# Mutating a nanobody against a head-tail joining protein

The target is a head-tail joining protein. Its modelled binding site consists mostly of strands, with a short stretch of helix and several loop residues.

Target sequence: MRMKPVHFFALEVVDRDELNNPIYEPVPIGSYKGILTQWSLEEIAVMDREVLETHQKLLTDAPRSVLERAERVEIEGVSYAITDLKKDFRRWRLCHVKADEP

The binder is a 119-residue nanobody with the starting sequence: ELQLVESGGGLVQAGGSLTVSCAASGDTIRNSLVGWSRQAPGKERELVAEIRRNGATYYADTVKGRFTISRDNAKNTLYLQMNSLKPEDTAMYYCAAVNVYRFRVKTHWGQGTQVTVSG

The predicted pose of the binder on its target:
């Protein structure tokens, strides 16, 4: 199992427009290790086909506080939305991610 | 495409309470930053409250302690509970959902619901 660098981002207000609406941008909040893993047979059996085709599992050593704040992760130059945060298993944390569309 | 529809606005007496709702359709808001803004006549739009995917909240100082934002992901709906209402809270209330697509930010707005506080 080869862990790779993973970079987490949160949405923050960085400016306001002329109508005073917030302008949000992704802001880096930490870099850790992680790996994209396969869906289990149990997950395949209960998950939406569209979700299975568009989402992946990420195992990471990022702290819970980072994962709870993060909205996006970058892995090997590919940007993913964090769509679900699963319960911890010891020192590793599992989340579901979806690659951005072109 | 994600669409947002506010409801629950109306006329209420000062000191009263009101809940406004924002029903989302066409996509889920489960992973969005969502919130409420308001605009009174002749004033700038004001961010009132936000709630992030993880439940972390923000409130404007003018409503802190009186308003509570919440979301129900199963119903794909955002709520704003407004207590101890004042005439200054009179405004059109808009819900918003903020999504990111390849680091491009897109904010979806509803049409608004009017809240009027008399007295």
């Amino acid at each position: 199992m080869r862990m790779k660098p993973v970079h987490f981002f949160a949405l923050e207000v960085v400016d306001r427009d002329e109508l005073n609406n917030p302008i949000y941008e992704p802001v880096p909040i930490g870099s850790y290790k992680g790996i994209l893993t396969q869906w289990s047979l149990e997950e395949i059996a209960v998950m939406d086909r569209e979700v299975l085709e568009t989402h992946q599992k990420l195992l990471t050593d990022a702290p819970r506080s980072v994962l709870e704040r993060a909205e996006r992760v970058e892995i090997e130059g590919v940007s993913y939305a964090i769509t679900d945060l699963k319960k911890d298993f010891r020192r590793w944390r599992l989340c579901h991610v979806k690659a951005d569309e072109p | 495409e994600l669409q947002l529809v506010e409801s629950g606005g109306g006329l209420v007496q000062a000191g009263g309470s009101l809940t406004v709702s924002c029903a989302a359709s066409g996509d889920t808001i489960r992973n969005s930053l969502v919130g409420w803004s308001r605009q009174a006549p002749g004033k700038e739009r004001e961010l009132v409250a936000e709630i992030r995917r993880n439940g972390a909240t923000y409130y404007a100082d003018t409503v802190k302690g009186r308003f509570t934002i919440s979301r129900d992901n199963a119903k794909n709906t955002l709520y704003l509970q407004m207590n101890s209402l004042k005439p200054e809270d009179t405004a059109m209330y808009y819900c918003a959902a903020v999504n990111v697509y390849r680091f491009r930010v897109k904010t979806h707005w509803g049409q608004g619901t009017q809240v009027t506080v008399s007295g």

Residues are numbered sequentially along each chain, not by an antibody scheme. All complexes here are computed models, and all binding outcomes are predictions drawn from them rather than measurements.

At the start, the binder's Leu33, Glu50, Val98 and Val105 gather around target Tyr24. The CDR2 loop meets target Glu68, Glu71 and Ile82, CDR3 reaches target Leu11, Arg72 and the C-terminus, and the framework lies against target Asn20 to Pro22. Each mutant is made from, and compared with, the best design so far, called the template.

1. According to the prediction, mutating Phe103 to Thr and Val105 to Tyr in CDR3 makes the binder no better or worse at holding the target. Phe103 rests against target Phe9, Pro26 and Ser79, whereas threonine only grazes Asp100. Position 105 trades target Tyr24 for Leu11, Pro26 and a hydrogen bond to Arg72. Gains and losses may cancel, and the template stays.

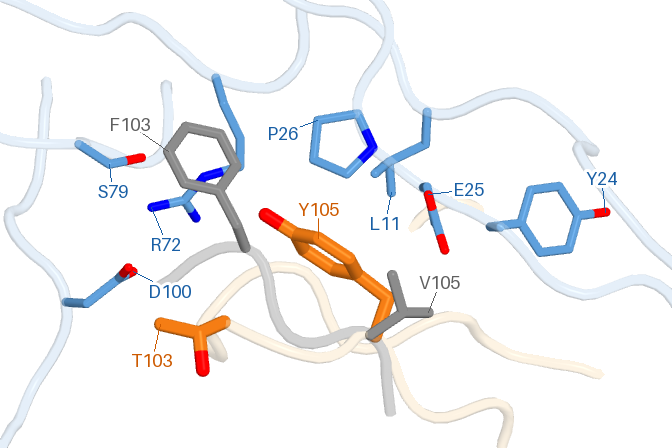
Phe103 to Thr and Val105 to Tyr, with old side chains gray, new ones orange and target residues, including Tyr24, Pro26 and Arg72, blue. The close-ups each come from a single predicted structure, whose polar contacts are dashed; the text counts only contacts that most of the models share.

2. For Leu33 to Trp in CDR1 with Val98 to Ile in CDR3, the predicted outcome is a looser binder than the template. Both original residues touch target Tyr24, and Leu33 also meets target Leu11. Enlarging both may crowd this patch, but the mutant cannot be placed reliably, and neither mutation can be blamed alone.

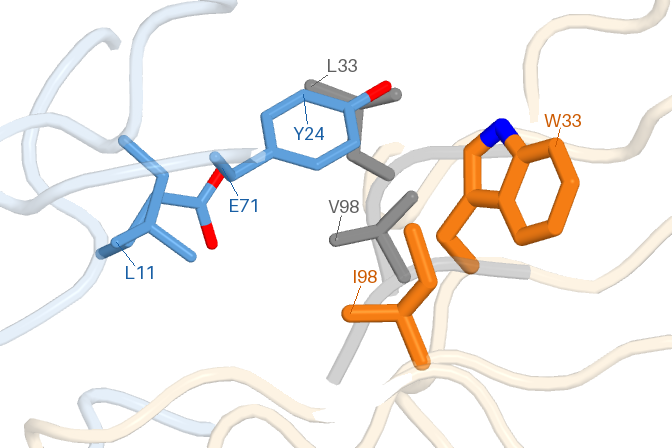
Leu33 to Trp and Val98 to Ile, beside target Leu11, Tyr24 and Glu71.

3. Modelling Asn31 to Val in CDR1 with Glu50 to Met in CDR2 suggests poorer binding. In the template, Asn31 touches target Thr83 and Glu50 hydrogen-bonds to target Tyr24. Methionine is a poor partner for that bond, although without a trustworthy model of the complex the cause remains open.

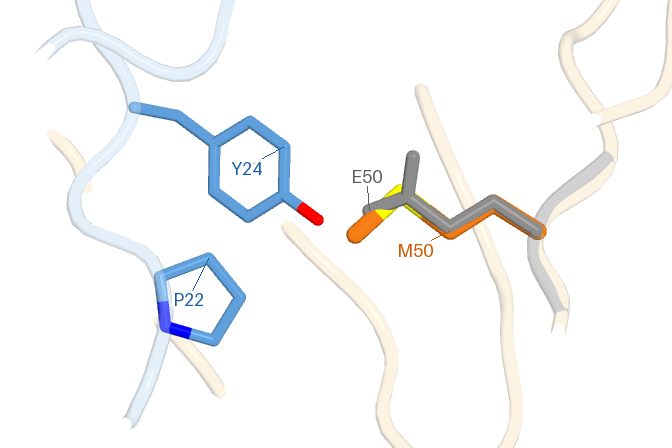
Glu50 to Met, laid onto the template's pose near target Pro22 and Tyr24.

4. After Asn31 to Pro and Glu50 to Asp, the binder is expected to bind about as before. Proline loses target Thr83, and the shorter aspartate scarcely reaches target Tyr24. Binder Ser32 gains a hydrogen bond to target Glu71, which may compensate. Neither original contact seems indispensable, but the mutations are not kept.

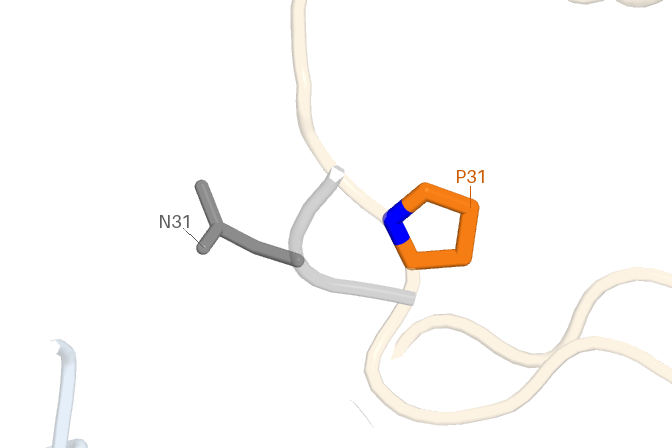
Asn31 to Pro, with the template laid onto the mutant's pose and no target residue close enough to draw.

5. Mutating Arg52 to Phe in CDR2 is predicted to weaken the binder's hold. The arginine forms salt bridges with target Glu12 and Glu71 and a hydrogen bond to the backbone of target Leu11. Phenylalanine can make none of these, which may matter in this version of the loop, but the mutant has no dependable pose to inspect.

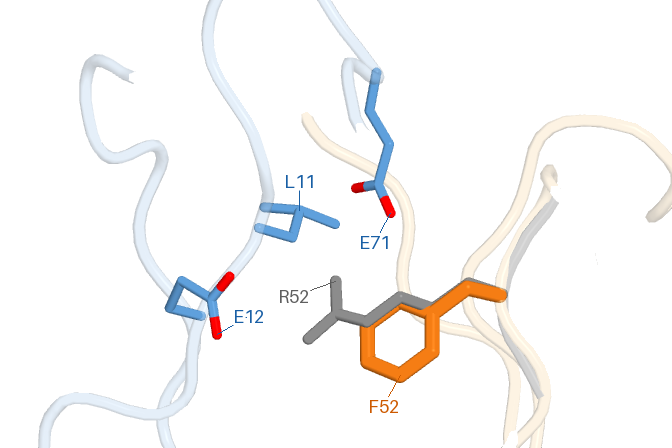
Arg52 to Phe, laid onto the template's pose near target Leu11, Glu12 and Glu71.

6. For Arg52 to Phe with its neighbour Arg53 to Ala, the computed outcome is a binder on par with the template. Phe52 lies against target Glu71. Ala53 gives up arginine's contacts with target Ala70 and Ile82, and its backbone bonds to Glu71. Comparison with mutant 5 suggests that alanine offsets the cost of phenylalanine, perhaps by letting the loop settle differently. The template is unchanged.

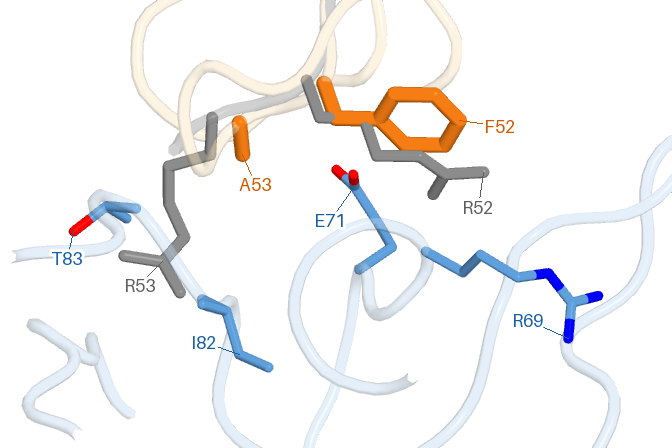
Arg52 to Phe and Arg53 to Ala near target Arg69, Glu71 and Ile82, with the template laid onto the mutant's pose.

7. Modelling Ala56 to Ser in CDR2 with Val100 to Ile in CDR3 suggests essentially unchanged binding. Position 56 makes no lasting contact in either form. Isoleucine repeats valine's packing against target Leu11 and Arg72 and its backbone hydrogen bond to Arg72, so the extra carbon finds no new partner. Neither mutation is retained.

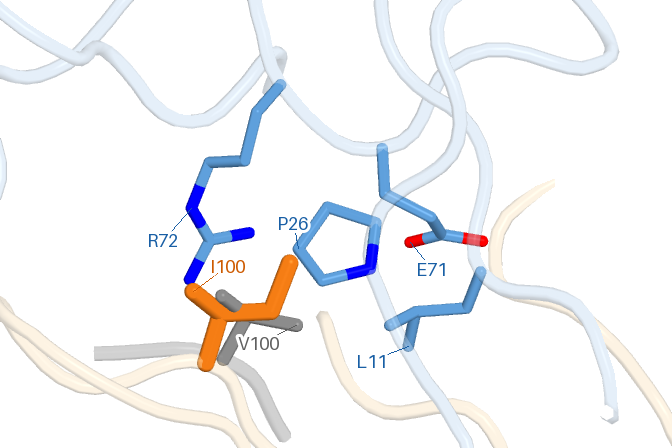
Val100 to Ile among target Leu11, Pro26, Glu71 and Arg72.

8. After Asn54 to His in CDR2 and Val100 to Trp, the binder is predicted to bind more tightly. Asn54 contacts only target Glu68, while histidine also reaches Ile82, Asp84 and Leu85 and bonds to the Ile82 backbone. Trp100 keeps valine's contacts and adds target Phe9, Pro26 and Glu71. The rings plausibly cover more surface, although the pose shifts and their contributions cannot be separated. This mutant becomes the template.

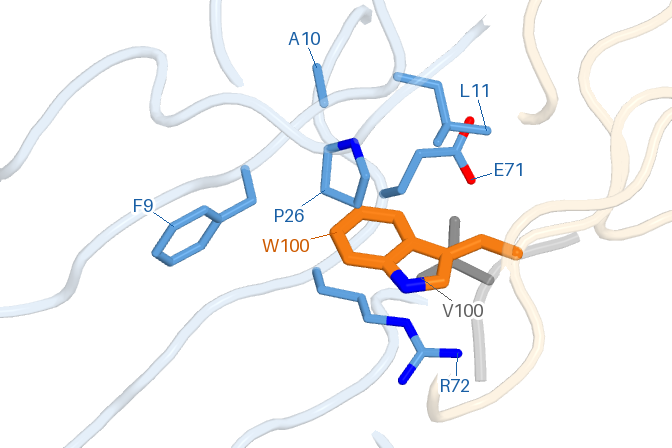
Val100 to Trp among target Phe9, Leu11, Pro26, Glu71 and Arg72.

9. According to the prediction, Leu33 to Trp with Arg53 to Ser makes the binder better at holding the target. Leu33 now touches only target Tyr24, whereas tryptophan spans Leu11, Tyr24 and Glu71. Ser53 replaces arginine's salt bridge to target Glu71 with hydrogen bonds involving the backbone, while binder Glu50 loses target Tyr24. Both mutations are carried forward. Trp33 also appears in mutant 2, so its value seems to depend on its surroundings.

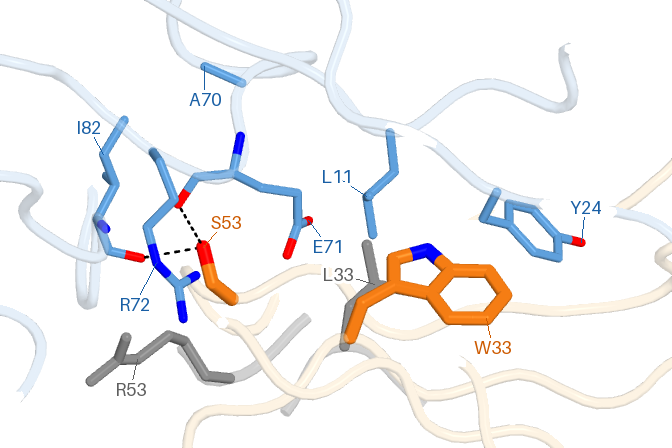
Leu33 to Trp and Arg53 to Ser near target Leu11, Tyr24, Glu71 and Ile82, with the earlier binder laid onto the mutant's pose.

10. For Trp33 to Leu with His54 to Thr, the predicted outcome is a far looser binder. Leucine retains only target Leu11, and threonine only target Ile82, losing histidine's hydrogen bonds to the target backbone. Two broad contacts shrink at once, which probably explains the large loss without showing which matters more. The template keeps both rings.

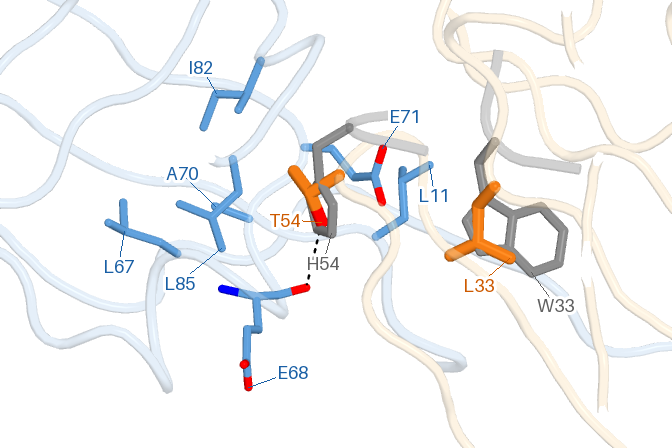
Trp33 to Leu and His54 to Thr near target Leu11, Glu68, Glu71 and Ile82.

11. Modelling Thr107 to Asn in CDR3 suggests little change in binding. Threonine only brushes target Tyr24, while asparagine lies against Ile23 and Tyr24 and bonds to the Tyr24 backbone. However, the binder's framework residues Glu44 and Arg45 let go of target Arg16. The exchange appears even, and Thr107 stays.

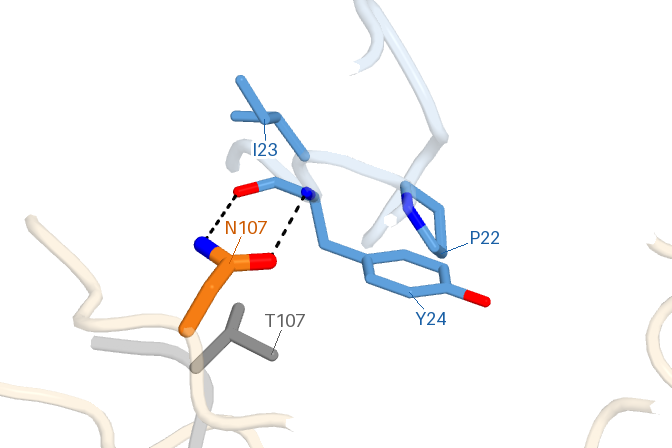
Thr107 to Asn beside target Pro22, Ile23 and Tyr24.

12. After Phe103 to Trp, the binder is expected to bind much as the template does. Here Phe103 touches target Glu74 and Ser79, but tryptophan finds no stable partner. Losing those contacts at no evident cost suggests that a ring at this position contributes little. The mutation is not kept.

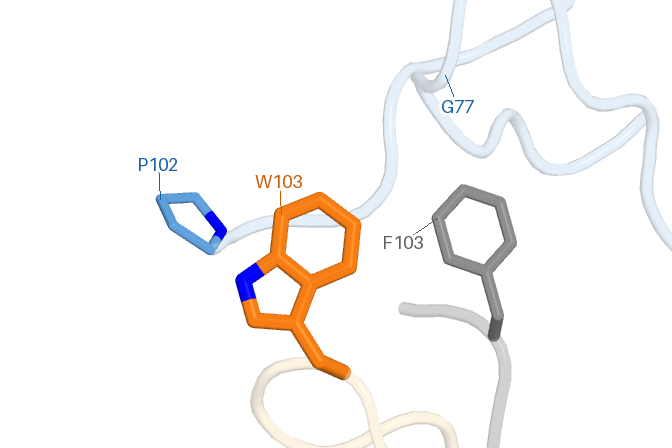
Phe103 to Trp near target Gly77 and Pro102, with the template laid onto the mutant's pose.

13. Mutating Phe103 to Gly is predicted to strengthen the binder's hold. Glycine gives up target Glu74 and Ser79 and only skims Glu101 and Pro102. Elsewhere, binder Ser53 gains a hydrogen bond to target Glu71, binder Thr107 bonds to the backbone of target Tyr24, and binder Trp100 trades target Leu11 for Asp100. The benefit is probably indirect, with glycine's flexibility letting the loop resettle. This mutant becomes the template.

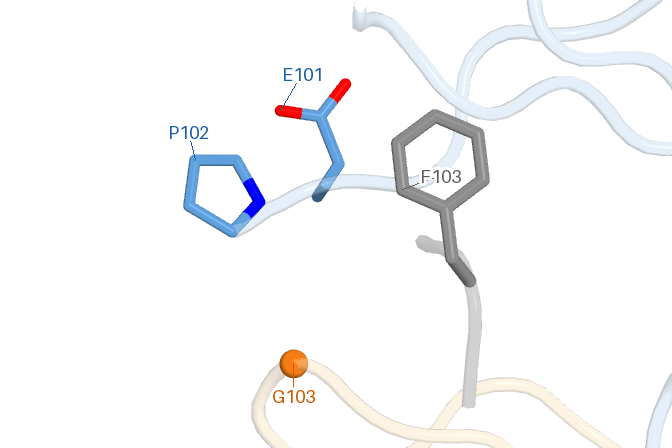
Phe103 to Gly near target Glu101 and Pro102, with the earlier binder laid onto the mutant's pose.

14. For Ser53 to Lys with Gly103 to Lys, the computed outcome is much weaker binding. In the template, Ser53 hydrogen-bonds to target Glu71 and Ile82, while Gly103 hardly meets the target. A long, charged side chain may not fit at the first position or may restrict the loop at the second. No convincing pose emerges to distinguish these possibilities.

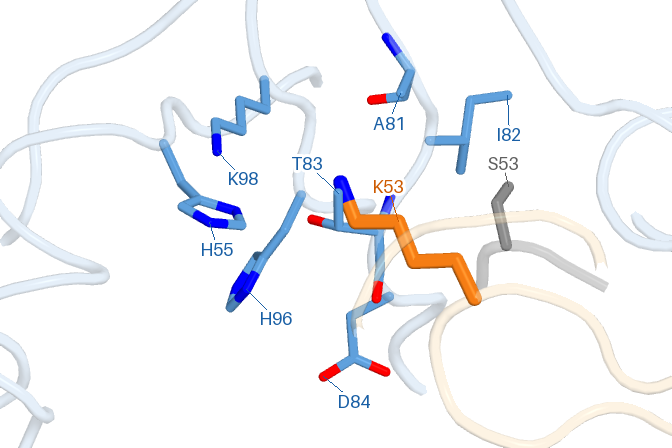
Ser53 to Lys, laid onto the template's pose near target Ile82, Thr83, Asp84 and Lys98.

15. Modelling Arg52 to Tyr suggests poorer binding. Arginine now bonds to the backbone of target Glu68 and lies against Glu71. Tyrosine touches target Arg69 and Glu71 but lacks that bond and the positive charge. As in mutant 5, an aromatic ring introduced alone seems a poor substitute beside these acidic residues, and Arg52 stays.

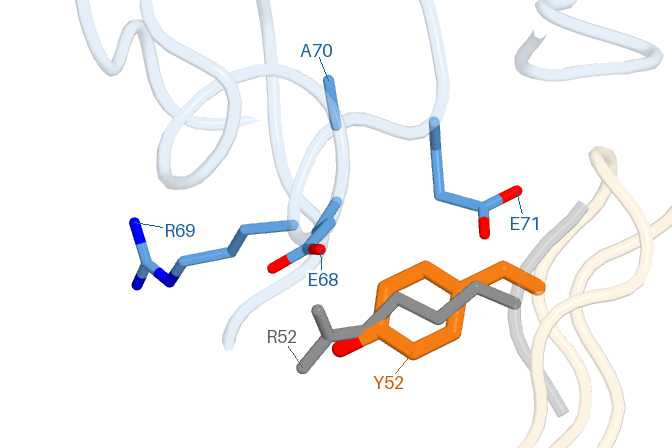
Arg52 to Tyr beside target Glu68, Arg69, Ala70 and Glu71.

16. After Thr107 to Asp, the binder is predicted to bind far more loosely. Aspartate keeps the hydrogen bond to the backbone of target Tyr24 and even adds packing, so the contacts do not explain the loss. Because the similarly shaped asparagine is tolerated in mutant 11, the negative charge is a possible cause. The mutation is discarded.

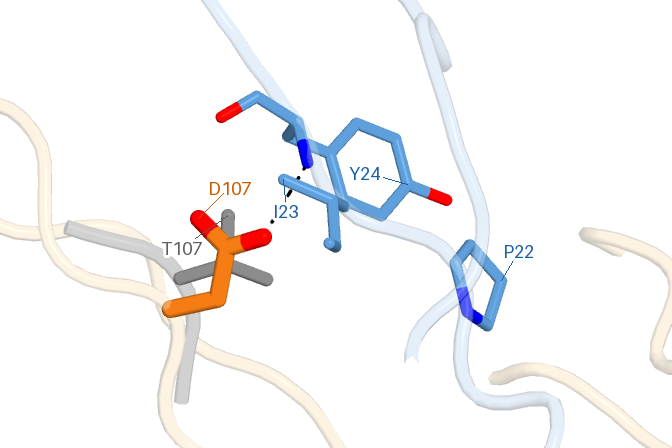
Thr107 to Asp beside target Pro22, Ile23 and Tyr24.

17. According to the prediction, Trp33 to Glu makes the binder far worse at holding the target. The mutation removes the ring that spans target Leu11, Tyr24 and Glu71, and would bring a negative charge near that glutamate. Lost packing and repulsion are both reasonable inferences, although the mutant cannot be positioned with confidence. The template stands.

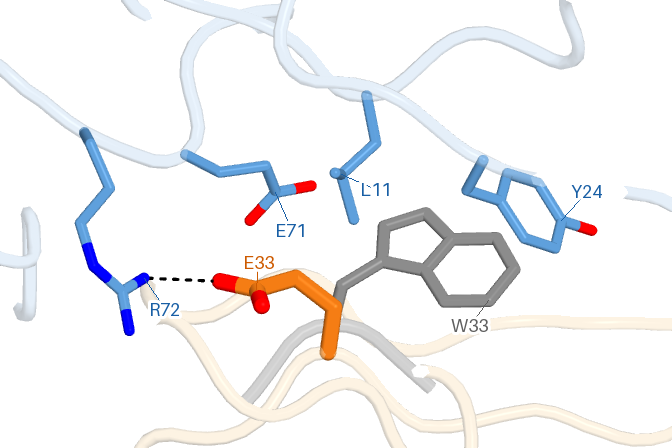
Trp33 to Glu near target Leu11, Tyr24, Glu71 and Arg72.

The best design overall is mutant 13, which carries Leu33 to Trp, Arg53 to Ser, Asn54 to His, Val100 to Trp and Phe103 to Gly. It is predicted to bind far better than the starting design, with moderate confidence in the modelled interface.

Final sequence: ELQLVESGGGLVQAGGSLTVSCAASGDTIRNSWVGWSRQAPGKERELVAEIRSHGATYYADTVKGRFTISRDNAKNTLYLQMNSLKPEDTAMYYCAAVNWYRGRVKTHWGQGTQVTVSG

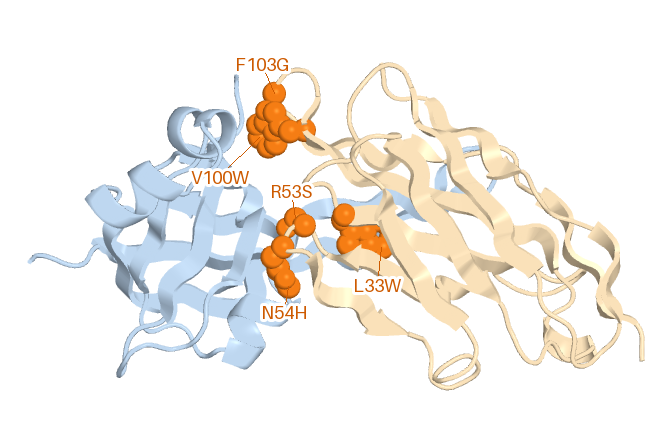
The final complex, with the target pale blue, the binder pale orange and side chains that differ from the start as orange spheres.

Against this target, the predictions favor broad rings at three binder positions: Trp33 over target Leu11, Tyr24 and Glu71; His54 against target Glu68, Ile82, Asp84 and Leu85; and Trp100 against target Arg72, Ser79 and Asp100. All three arrive in paired mutations, and only position 33 is also tested alone.

Around these rings, the predictions favor arginine at binder position 52 and a small, hydrogen-bonding serine at 53, both beside target Glu71. They also favor flexible glycine at 103 and a neutral polar residue at 107, next to the backbone of target Tyr24. The binder changes to avoid are an acidic residue at 33 or 107, an aromatic replacement at 52 on its own, smaller residues at 33 and 54 together, and lysines at 53 and 103 together.